# Fitting a nanobody to a site of leucines and charged loops

How can one protein cover an oily patch without stranding the charges around it? Burying a nonpolar side chain is generally favorable, but a charged group that loses its water needs a new partner. Our site poses both problems, with leucine-bearing strands bordered by loops rich in charged residues. The target is a molybdopterin dinucleotide-binding domain-containing protein from Gemmatimonadaceae, and the binder is a 113-residue nanobody.

Target sequence: MSPLYKRPQSARPMRVAHFQATRLSDPERGPQVRINADEAKQRMLEDGELVIVEGPRRQQLATLLIDDTLKRGDVAVRDVAGVAPSEIVYILKPDLDAPPEVGRFV

Starting nanobody: DVQLVESGGGLVQPGGSLRLSCAASESIVSINAMAWYRQGPGEQRELVAVILRSGNTNYADSVKGRFTISRDNAKNMVYLLMSNLRPEDTAVYYCNRGPRGPWGQGTQVTVSS

This is the structural model for those sequences.
Amino acid sequence: MSPLYKRPQSARPMRVAHFQATRLSDPERGPQVRINADEAKQRMLEDGELVIVEGPRRQQLATLLIDDTLKRGDVAVRDVAGVAPSEIVYILKPDLDAPPEVGRFV
Amino acid sequence: DVQLVESGGGLVQPGGSLRLSCAASESIVSINAMAWYRQGPGEQRELVAVILRSGNTNYADSVKGRFTISRDNAKNMVYLLMSNLRPEDTAVYYCNRGPRGPWGQGTQVTVSS
């Protein structure tokens, strides 16, 4: 069984401010999250990186894009399952050194 | 920059299987996420499968239960075992460590109906 990714106690929540579907004009399709540069920096996340999105019901991998039109604390999601507008989520860097926990990726 | 070369594509009948290979020019042991992407004719590129350094995997819903990603850090290889292939799986498949470039040439998979 895949282990769960365990959220650090220090993780800072974010609010789903926008909920979108992939547009035909997007360069790629599938799960994506956008956050401003300050929020990305605080989480040691880089533009284009694959990140974990932990919502109230599941964890999911998504592509991170930096979008400075967003307010601090807000996240825009595209095609992320199990979340709704105004819900709280966590945007996390996958932990390379954590012991395996029960995961929800598969 | 790590050079990634995809291979193993080909023409296969529906229901068939293929194993794609991704050879890295440098060690991948420290790279957290290795992934396969694909781009079908006239379509946007999409993430297909991811394997983390921990061994955890994640798949696009369209391929769950049919595709298996694996990595062999000792050989600097990433694999995608594709089973029960469908015409909709026809695409150029790319190996990468994220959606950022540079992208390789990919390997063509064609599932004829």

All structures and outcomes here are computed, with each effect inferred by comparing predicted interfaces, and none is measured. Numbering runs sequentially along each chain, without an antibody numbering scheme.

In the starting model, the nanobody's framework residues 43 to 46 meet the target loop around Arg29, while its binding loops CDR2 and CDR3 reach target Leu61 and Leu50. Every change is made in the nanobody, and each variant is compared with the baseline, the best design so far.

## N32S and L52K

Owing to N32S and L52K, the complex is predicted to weaken sharply. In the baseline, Asn32 of CDR1 rests on target Leu96, and Leu52 of CDR2 on target Pro94. The variant has no reliable pose. A charged lysine plausibly suits a proline ring poorly, but the shortening at position 32 may also matter.

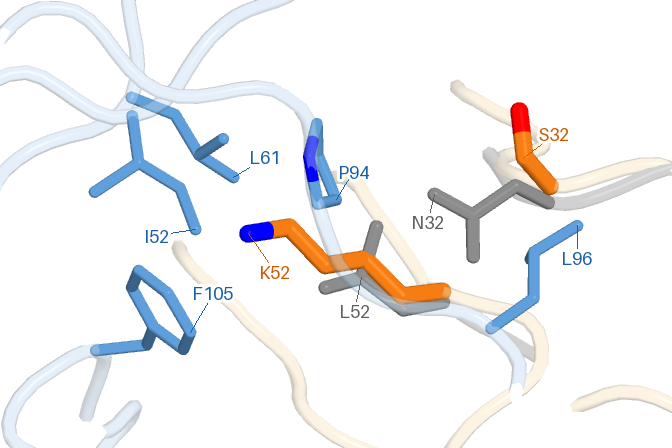
L52K and N32S laid onto the earlier pose near target Pro94 and Leu96, with old side chains gray, new ones orange and target residues blue. These views use one predicted model apiece and draw its polar contacts as dashes; a bond that most other predictions lack is treated as absent in the text.

## L52K and N58R

For the L52K/N58R variant, predicted binding strength shrinks greatly. Both changes put positive charge where CDR2 meets nonpolar side chains, Leu52 at target Pro94 and Asn58 at target Leu61. Again no dependable pose emerges. Lys52 is common to both losses, which casts suspicion on it without isolating it.

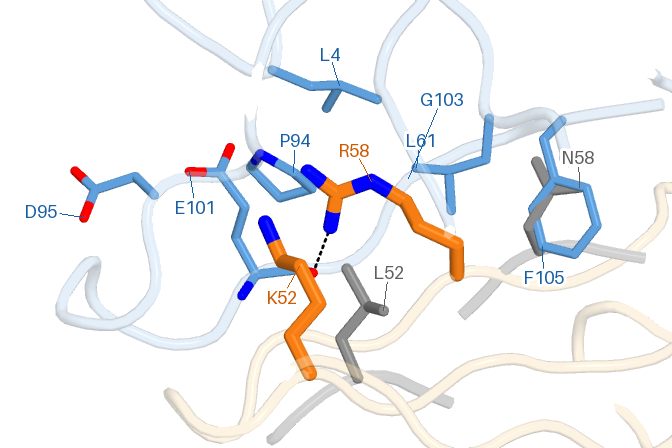
N58R and L52K with target Leu61, Pro94 and Asp95.

## R53F and T57V

Variant R53F/T57V, modelled against the target, shows a large loss in affinity. In CDR2, Arg53 lies against target Leu96, while Thr57 has no regular partner. Both replacements remove side-chain hydrogen bonding, but the new pose is too uncertain to reveal whether that is the cause.

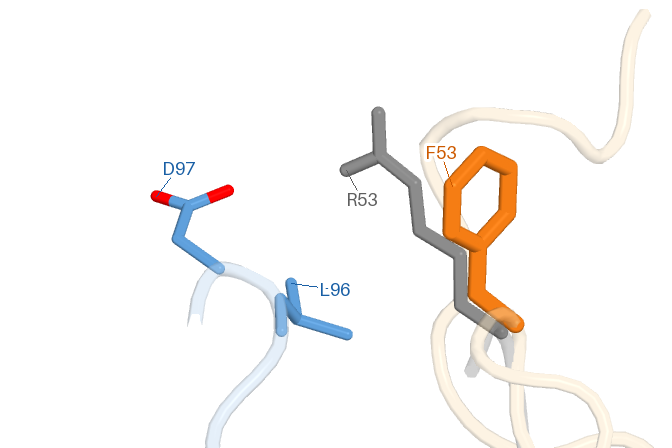
R53F laid onto the earlier pose beside target Leu96 and Asp97.

## A35K and L52T

A35K and L52T, when placed in the baseline, leave predicted binding about where it was. Ala35 of CDR1 only grazes target Leu50, whereas the longer Lys35 hydrogen-bonds to the backbone of target Gly48. Thr52 gives up the contact with target Pro94. The pose shifts, bringing framework Tyr37 and Arg45 onto target Glu28 but breaking the salt bridge from Glu43 to target Arg29. Gains and losses seem to cancel, and neither change is kept.

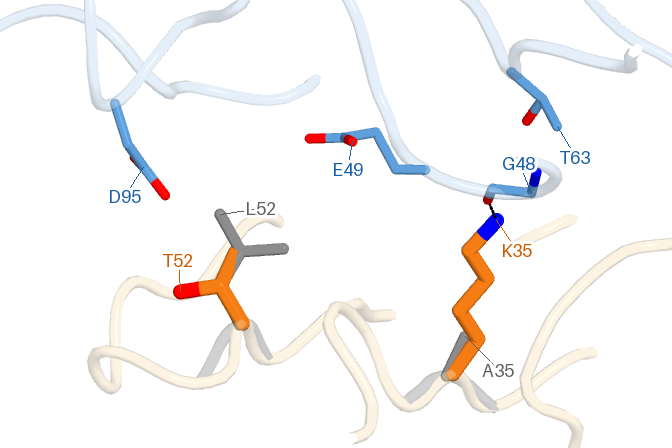
A35K and L52T with the old binder laid onto the new pose, near target Gly48 and Asp95.

## T57L and P99D

The T57L/P99D variant is dropped, as it is predicted to bind far worse. Thr57 has no steady contact to lose, but Pro99 of CDR3 sits against target Gly48, Leu50 and Thr63. Aspartate would bring a charge to this largely uncharged patch. That is a possible explanation only, since the variant cannot be placed with confidence.

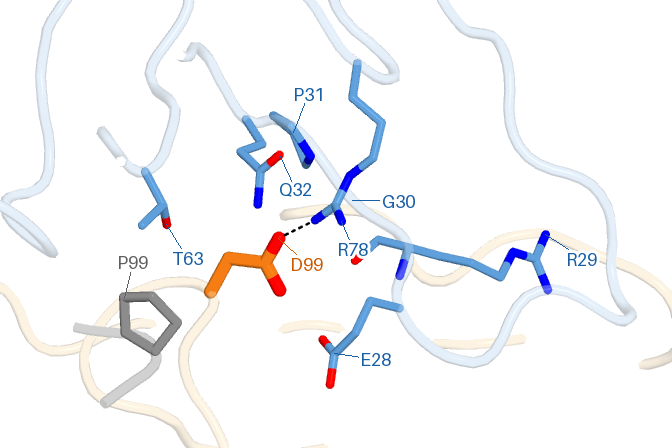
P99D with target Glu28, Arg29 and Thr63.

## L52A and R100S

Owing to L52A and R100S, the modelled complex weakens severely and has no trustworthy pose. Alanine trims the side chain that covers target Pro94. Serine replaces a CDR3 arginine that lies along target Gly48 and hydrogen-bonds to the backbone of target Asp47. Shortening both may remove too much contact at once.

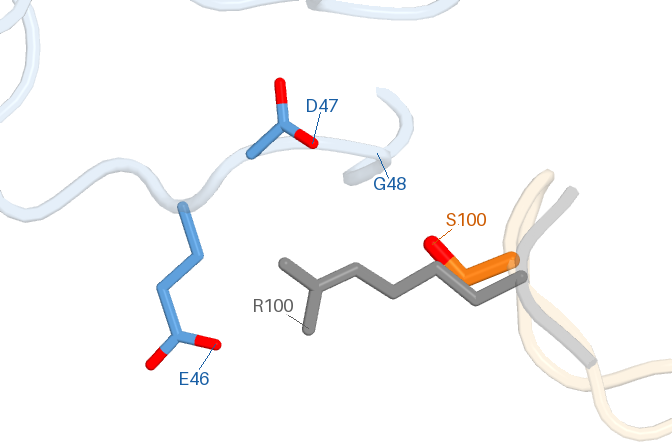
R100S laid onto the earlier pose beside target Glu46, Asp47 and Gly48.

## T57Y and G98M

For the T57Y/G98M variant, predicted binding strength persists. Met98 in CDR3 settles on target Leu50, which glycine only skims, and Tyr57 brushes target Val102. As the pose moves, Ser54 gains a backbone hydrogen bond with target Leu96, but Gln44 loses its hold on target Leu24 and Glu28. The added nonpolar contact brings no net advantage, so the baseline stands.

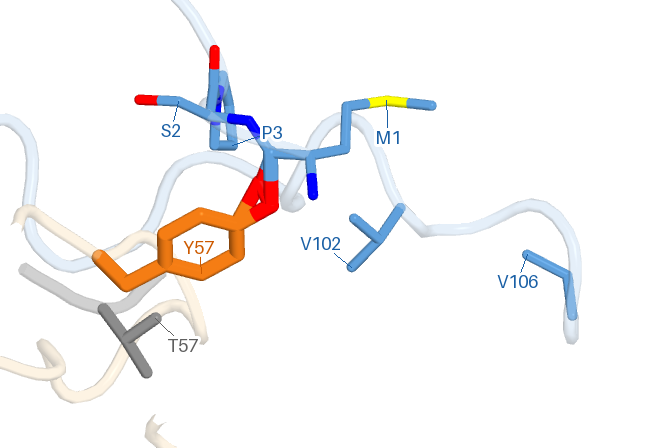
T57Y with target Pro3, Val102 and Val106.

## A33T and P99S

Variant A33T/P99S, modelled against the target, shows a gain in affinity and becomes the baseline. In CDR1, Thr33 presses on target Leu50, which alanine hardly reaches. Ser99 trades proline's packing for a hydrogen bond to target Glu28 and a backbone hydrogen bond with target Gly48. Unlike proline, serine offers both a hydroxyl and a backbone NH.

Framework Leu47 also joins target Leu50 and Arg45 meets target Glu28, although Gln44 lets go of target Leu24. The two changes may be complementary, one covering the leucine while the other satisfies polar groups.

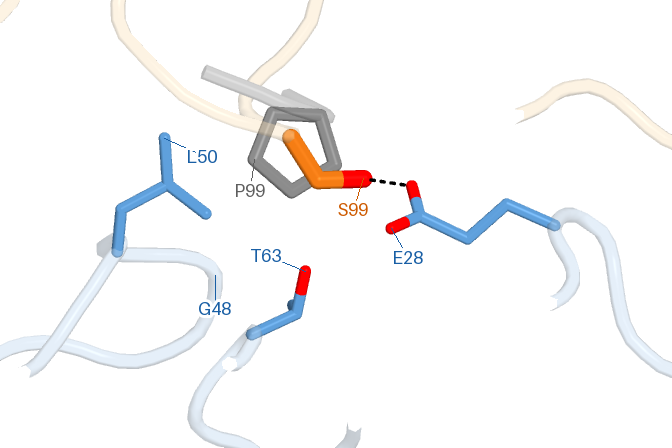
P99S with target Glu28, Gly48, Leu50 and Thr63.

## L52I and S54R

L52I and S54R, when placed in the baseline, leave expected binding essentially unchanged and are not kept. Leu52 now touches target Pro94 and Asp95, and isoleucine retains only the latter. Arg54 replaces serine's hydrogen bond to target Asp95 with a salt bridge, but loses a backbone bond with target Glu101 as the pose shifts. A new charge pair need not help, perhaps because both partners must shed water.

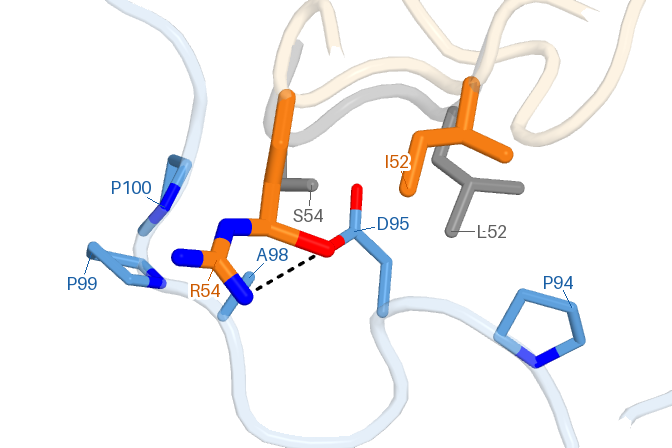
S54R and L52I with target Pro94, Asp95 and Ala98.

## G101P

The G101P variant is a keeper, predicted to bind the target better. Neither residue at this CDR3 position makes steady contact with the target. Elsewhere, Tyr37 replaces Arg45 against target Glu28, and Gln44 regains its hydrogen bond to the backbone of target Leu24. This lone change earns the credit, possibly because proline restricts the loop to a shape that suits binding.

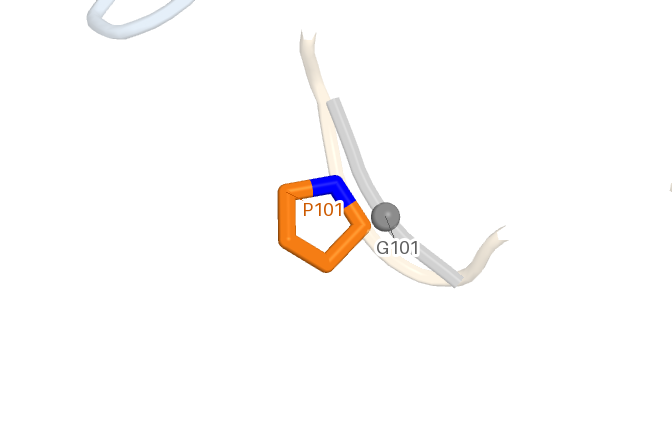
G101P, with no target residue close enough to be drawn.

## I31K and N56S

Owing to I31K and N56S, the complex is predicted to strengthen, and both are carried forward. Position 31 in CDR1 has no steady target contact before or after, and in CDR2 serine loses the faint touch of Asn56 on target Leu4. The pose adjusts, with Arg45 returning to target Glu28 and Arg53 leaning on target Asp95. The changed residues' own contacts do not explain the gain.

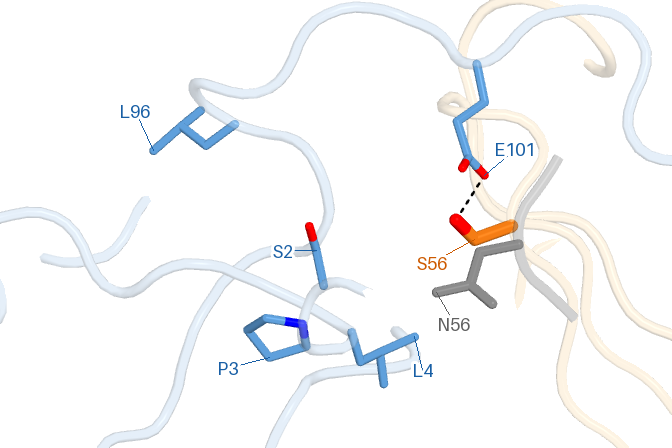
N56S with target Pro3, Leu4 and Glu101.

## G55T and S56N

For the G55T/S56N variant, computed binding strength holds about level. Gly55 only skims target Glu101, and neither new CDR2 residue finds a lasting partner. The pose shifts and Tyr37 leaves target Glu28. Restoring Asn56 carries no evident cost in this pairing, so serine may not be essential there. The baseline is retained.

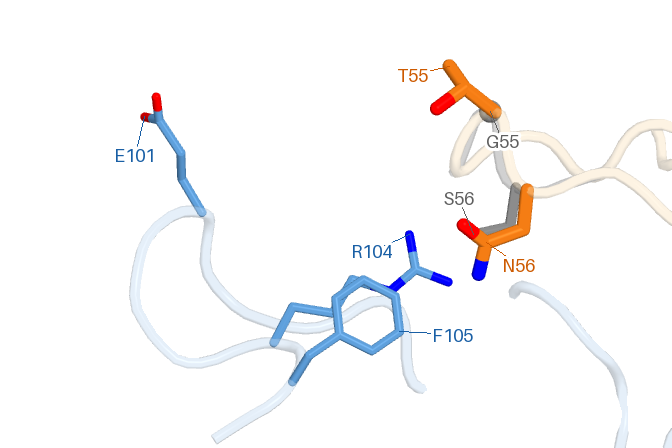
G55T and S56N with target Glu101, Arg104 and Phe105.

## R53K and R100K

Variant R53K/R100K, modelled against the target, shows no clear change in affinity and is set aside. Lys53 keeps arginine's packing and its own backbone hydrogen bond to target Asp95, but loses the bond to that residue's backbone. Lys100 preserves the baseline's salt bridge with target Glu46 and adds a hydrogen bond to the backbone of target Asp47. Either long, positive side chain appears to serve beside these acidic residues.

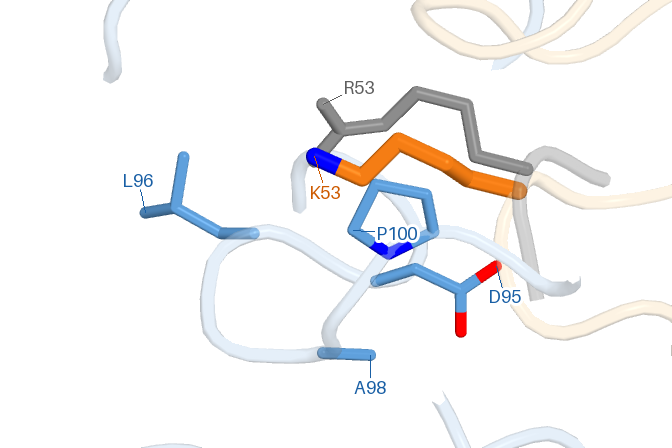
R53K with target Asp95 and Leu96.

## T33I and L52W

T33I and L52W, when placed in the baseline, shift predicted binding very unfavorably. Thr33 sits against target Leu50, but isoleucine only grazes it. Trp52 keeps target Leu4 and Pro94 and reaches target Leu96 and Pro99, while leaving target Asp95. In the altered pose, the nanobody's Leu47 and Val50 come off target Leu50, and the salt bridge from Glu43 to target Arg29 breaks. The extra bulk may push the binder off the central leucine.

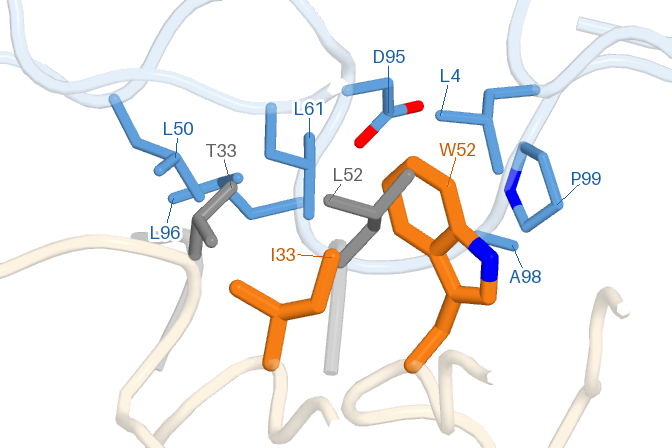
L52W and T33I with target Leu4, Leu50, Asp95 and Leu96.

## I51F and R53N

The I51F/R53N variant brings no predicted gain or loss, and the baseline stays. Position 51 in CDR2 has no steady target contact with either residue. Asn53 still hydrogen-bonds to the backbone of target Asp95, though arginine's other contacts go. Ser54 loses its backbone bond to that aspartate, and Thr33 slips off target Leu50. Positive charge thus seems dispensable at position 53.

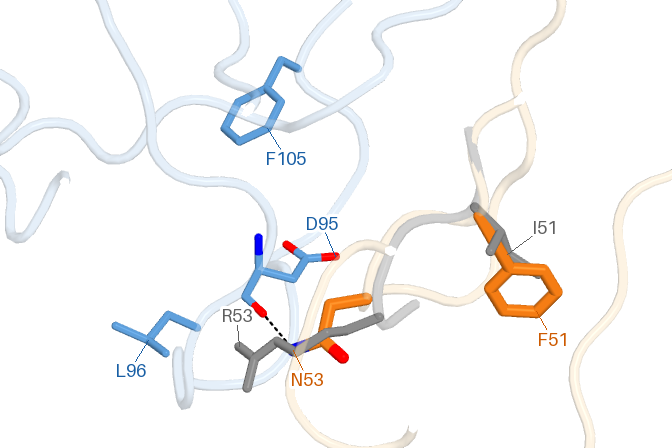
R53N and I51F with target Asp95, Leu96 and Phe105.

## V50L and N58L

Owing to V50L and N58L, the complex is predicted to weaken greatly. The nanobody's Val50 in CDR2 spans target Leu50 and Leu61, whereas its replacement exchanges target Leu50 for Phe105. Leu58 keeps asparagine's contact with target Leu61 and adds target Val102, Gly103 and Phe105. Meanwhile the pose shifts, Leu47 leaves target Leu50, and Arg53 and Ser54 lose their backbone bonds to target Asp95. The new nonpolar contacts apparently cannot repay those losses.

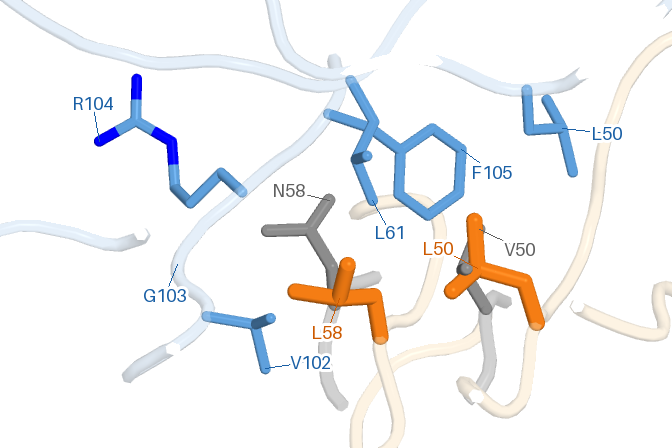
N58L and V50L with target Leu50, Leu61 and Phe105.

## R53K and S99D

For the R53K/S99D variant, expected binding strength shrinks drastically, and no credible pose remains. In the baseline, Arg53 engages target Asp95, and Ser99 hydrogen-bonds to target Glu28 and Gly48. Lys53 is tolerated alongside R100K, so Asp99 is the likelier cause. Its carboxylate could repel Glu28, consistent with the large loss for T57L/P99D.

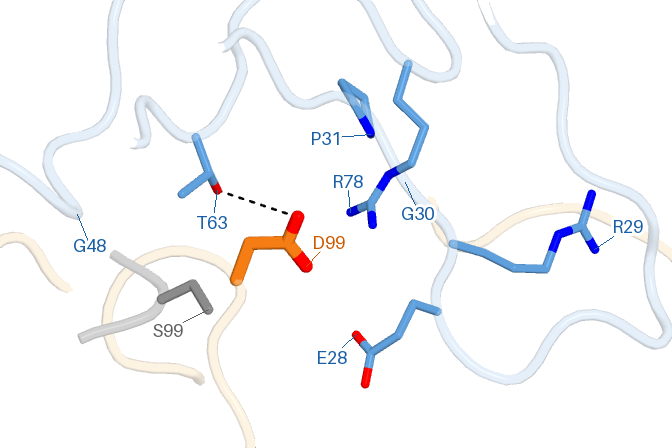
S99D with target Glu28, Arg29 and Gly48.

## The resulting design

The best design carries I31K, A33T, N56S, P99S and G101P. It is predicted to bind far better than the starting nanobody, with a confidently modelled interface.

Final nanobody: DVQLVESGGGLVQPGGSLRLSCAASESIVSKNTMAWYRQGPGEQRELVAVILRSGSTNYADSVKGRFTISRDNAKNMVYLLMSNLRPEDTAVYYCNRGSRPPWGQGTQVTVSS

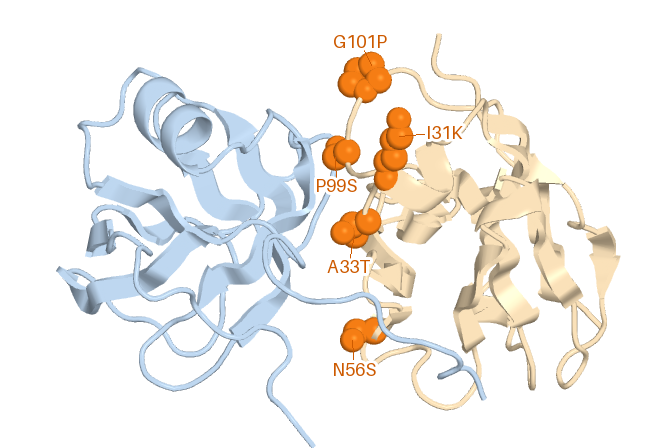
The whole final complex, with the target pale blue, the binder pale orange and side chains that differ from the start as orange spheres.

## What this target asks of a binder

The predictions favor modest side chains over the target's leucines. The nanobody's Thr33, Leu47 and Val50 cover target Leu50, its Val50 and Asn58 meet target Leu61, and Leu52 fits against target Leu4, Pro94 and Asp95.

Around this patch, they favor polar partners. These are a small, neutral hydrogen-bond donor at position 99 for target Glu28 and Gly48, arginine or lysine at 100 for target Glu46, and hydrogen-bonding residues at 53 and 54 for target Asp95. Proline at 101 helps without steady contact. Framework Tyr37 and residues 43 to 46 hold the target's Glu28 and Arg29 loop, although no variant tests replacing them.

The predictions argue most consistently against aspartate at 99 and lysine at 52. They also discourage added bulk at the pairs 33/52 and 50/58, and shortening 52 and 100 together. Since all these warnings come from paired changes, they remain inferences about any single position.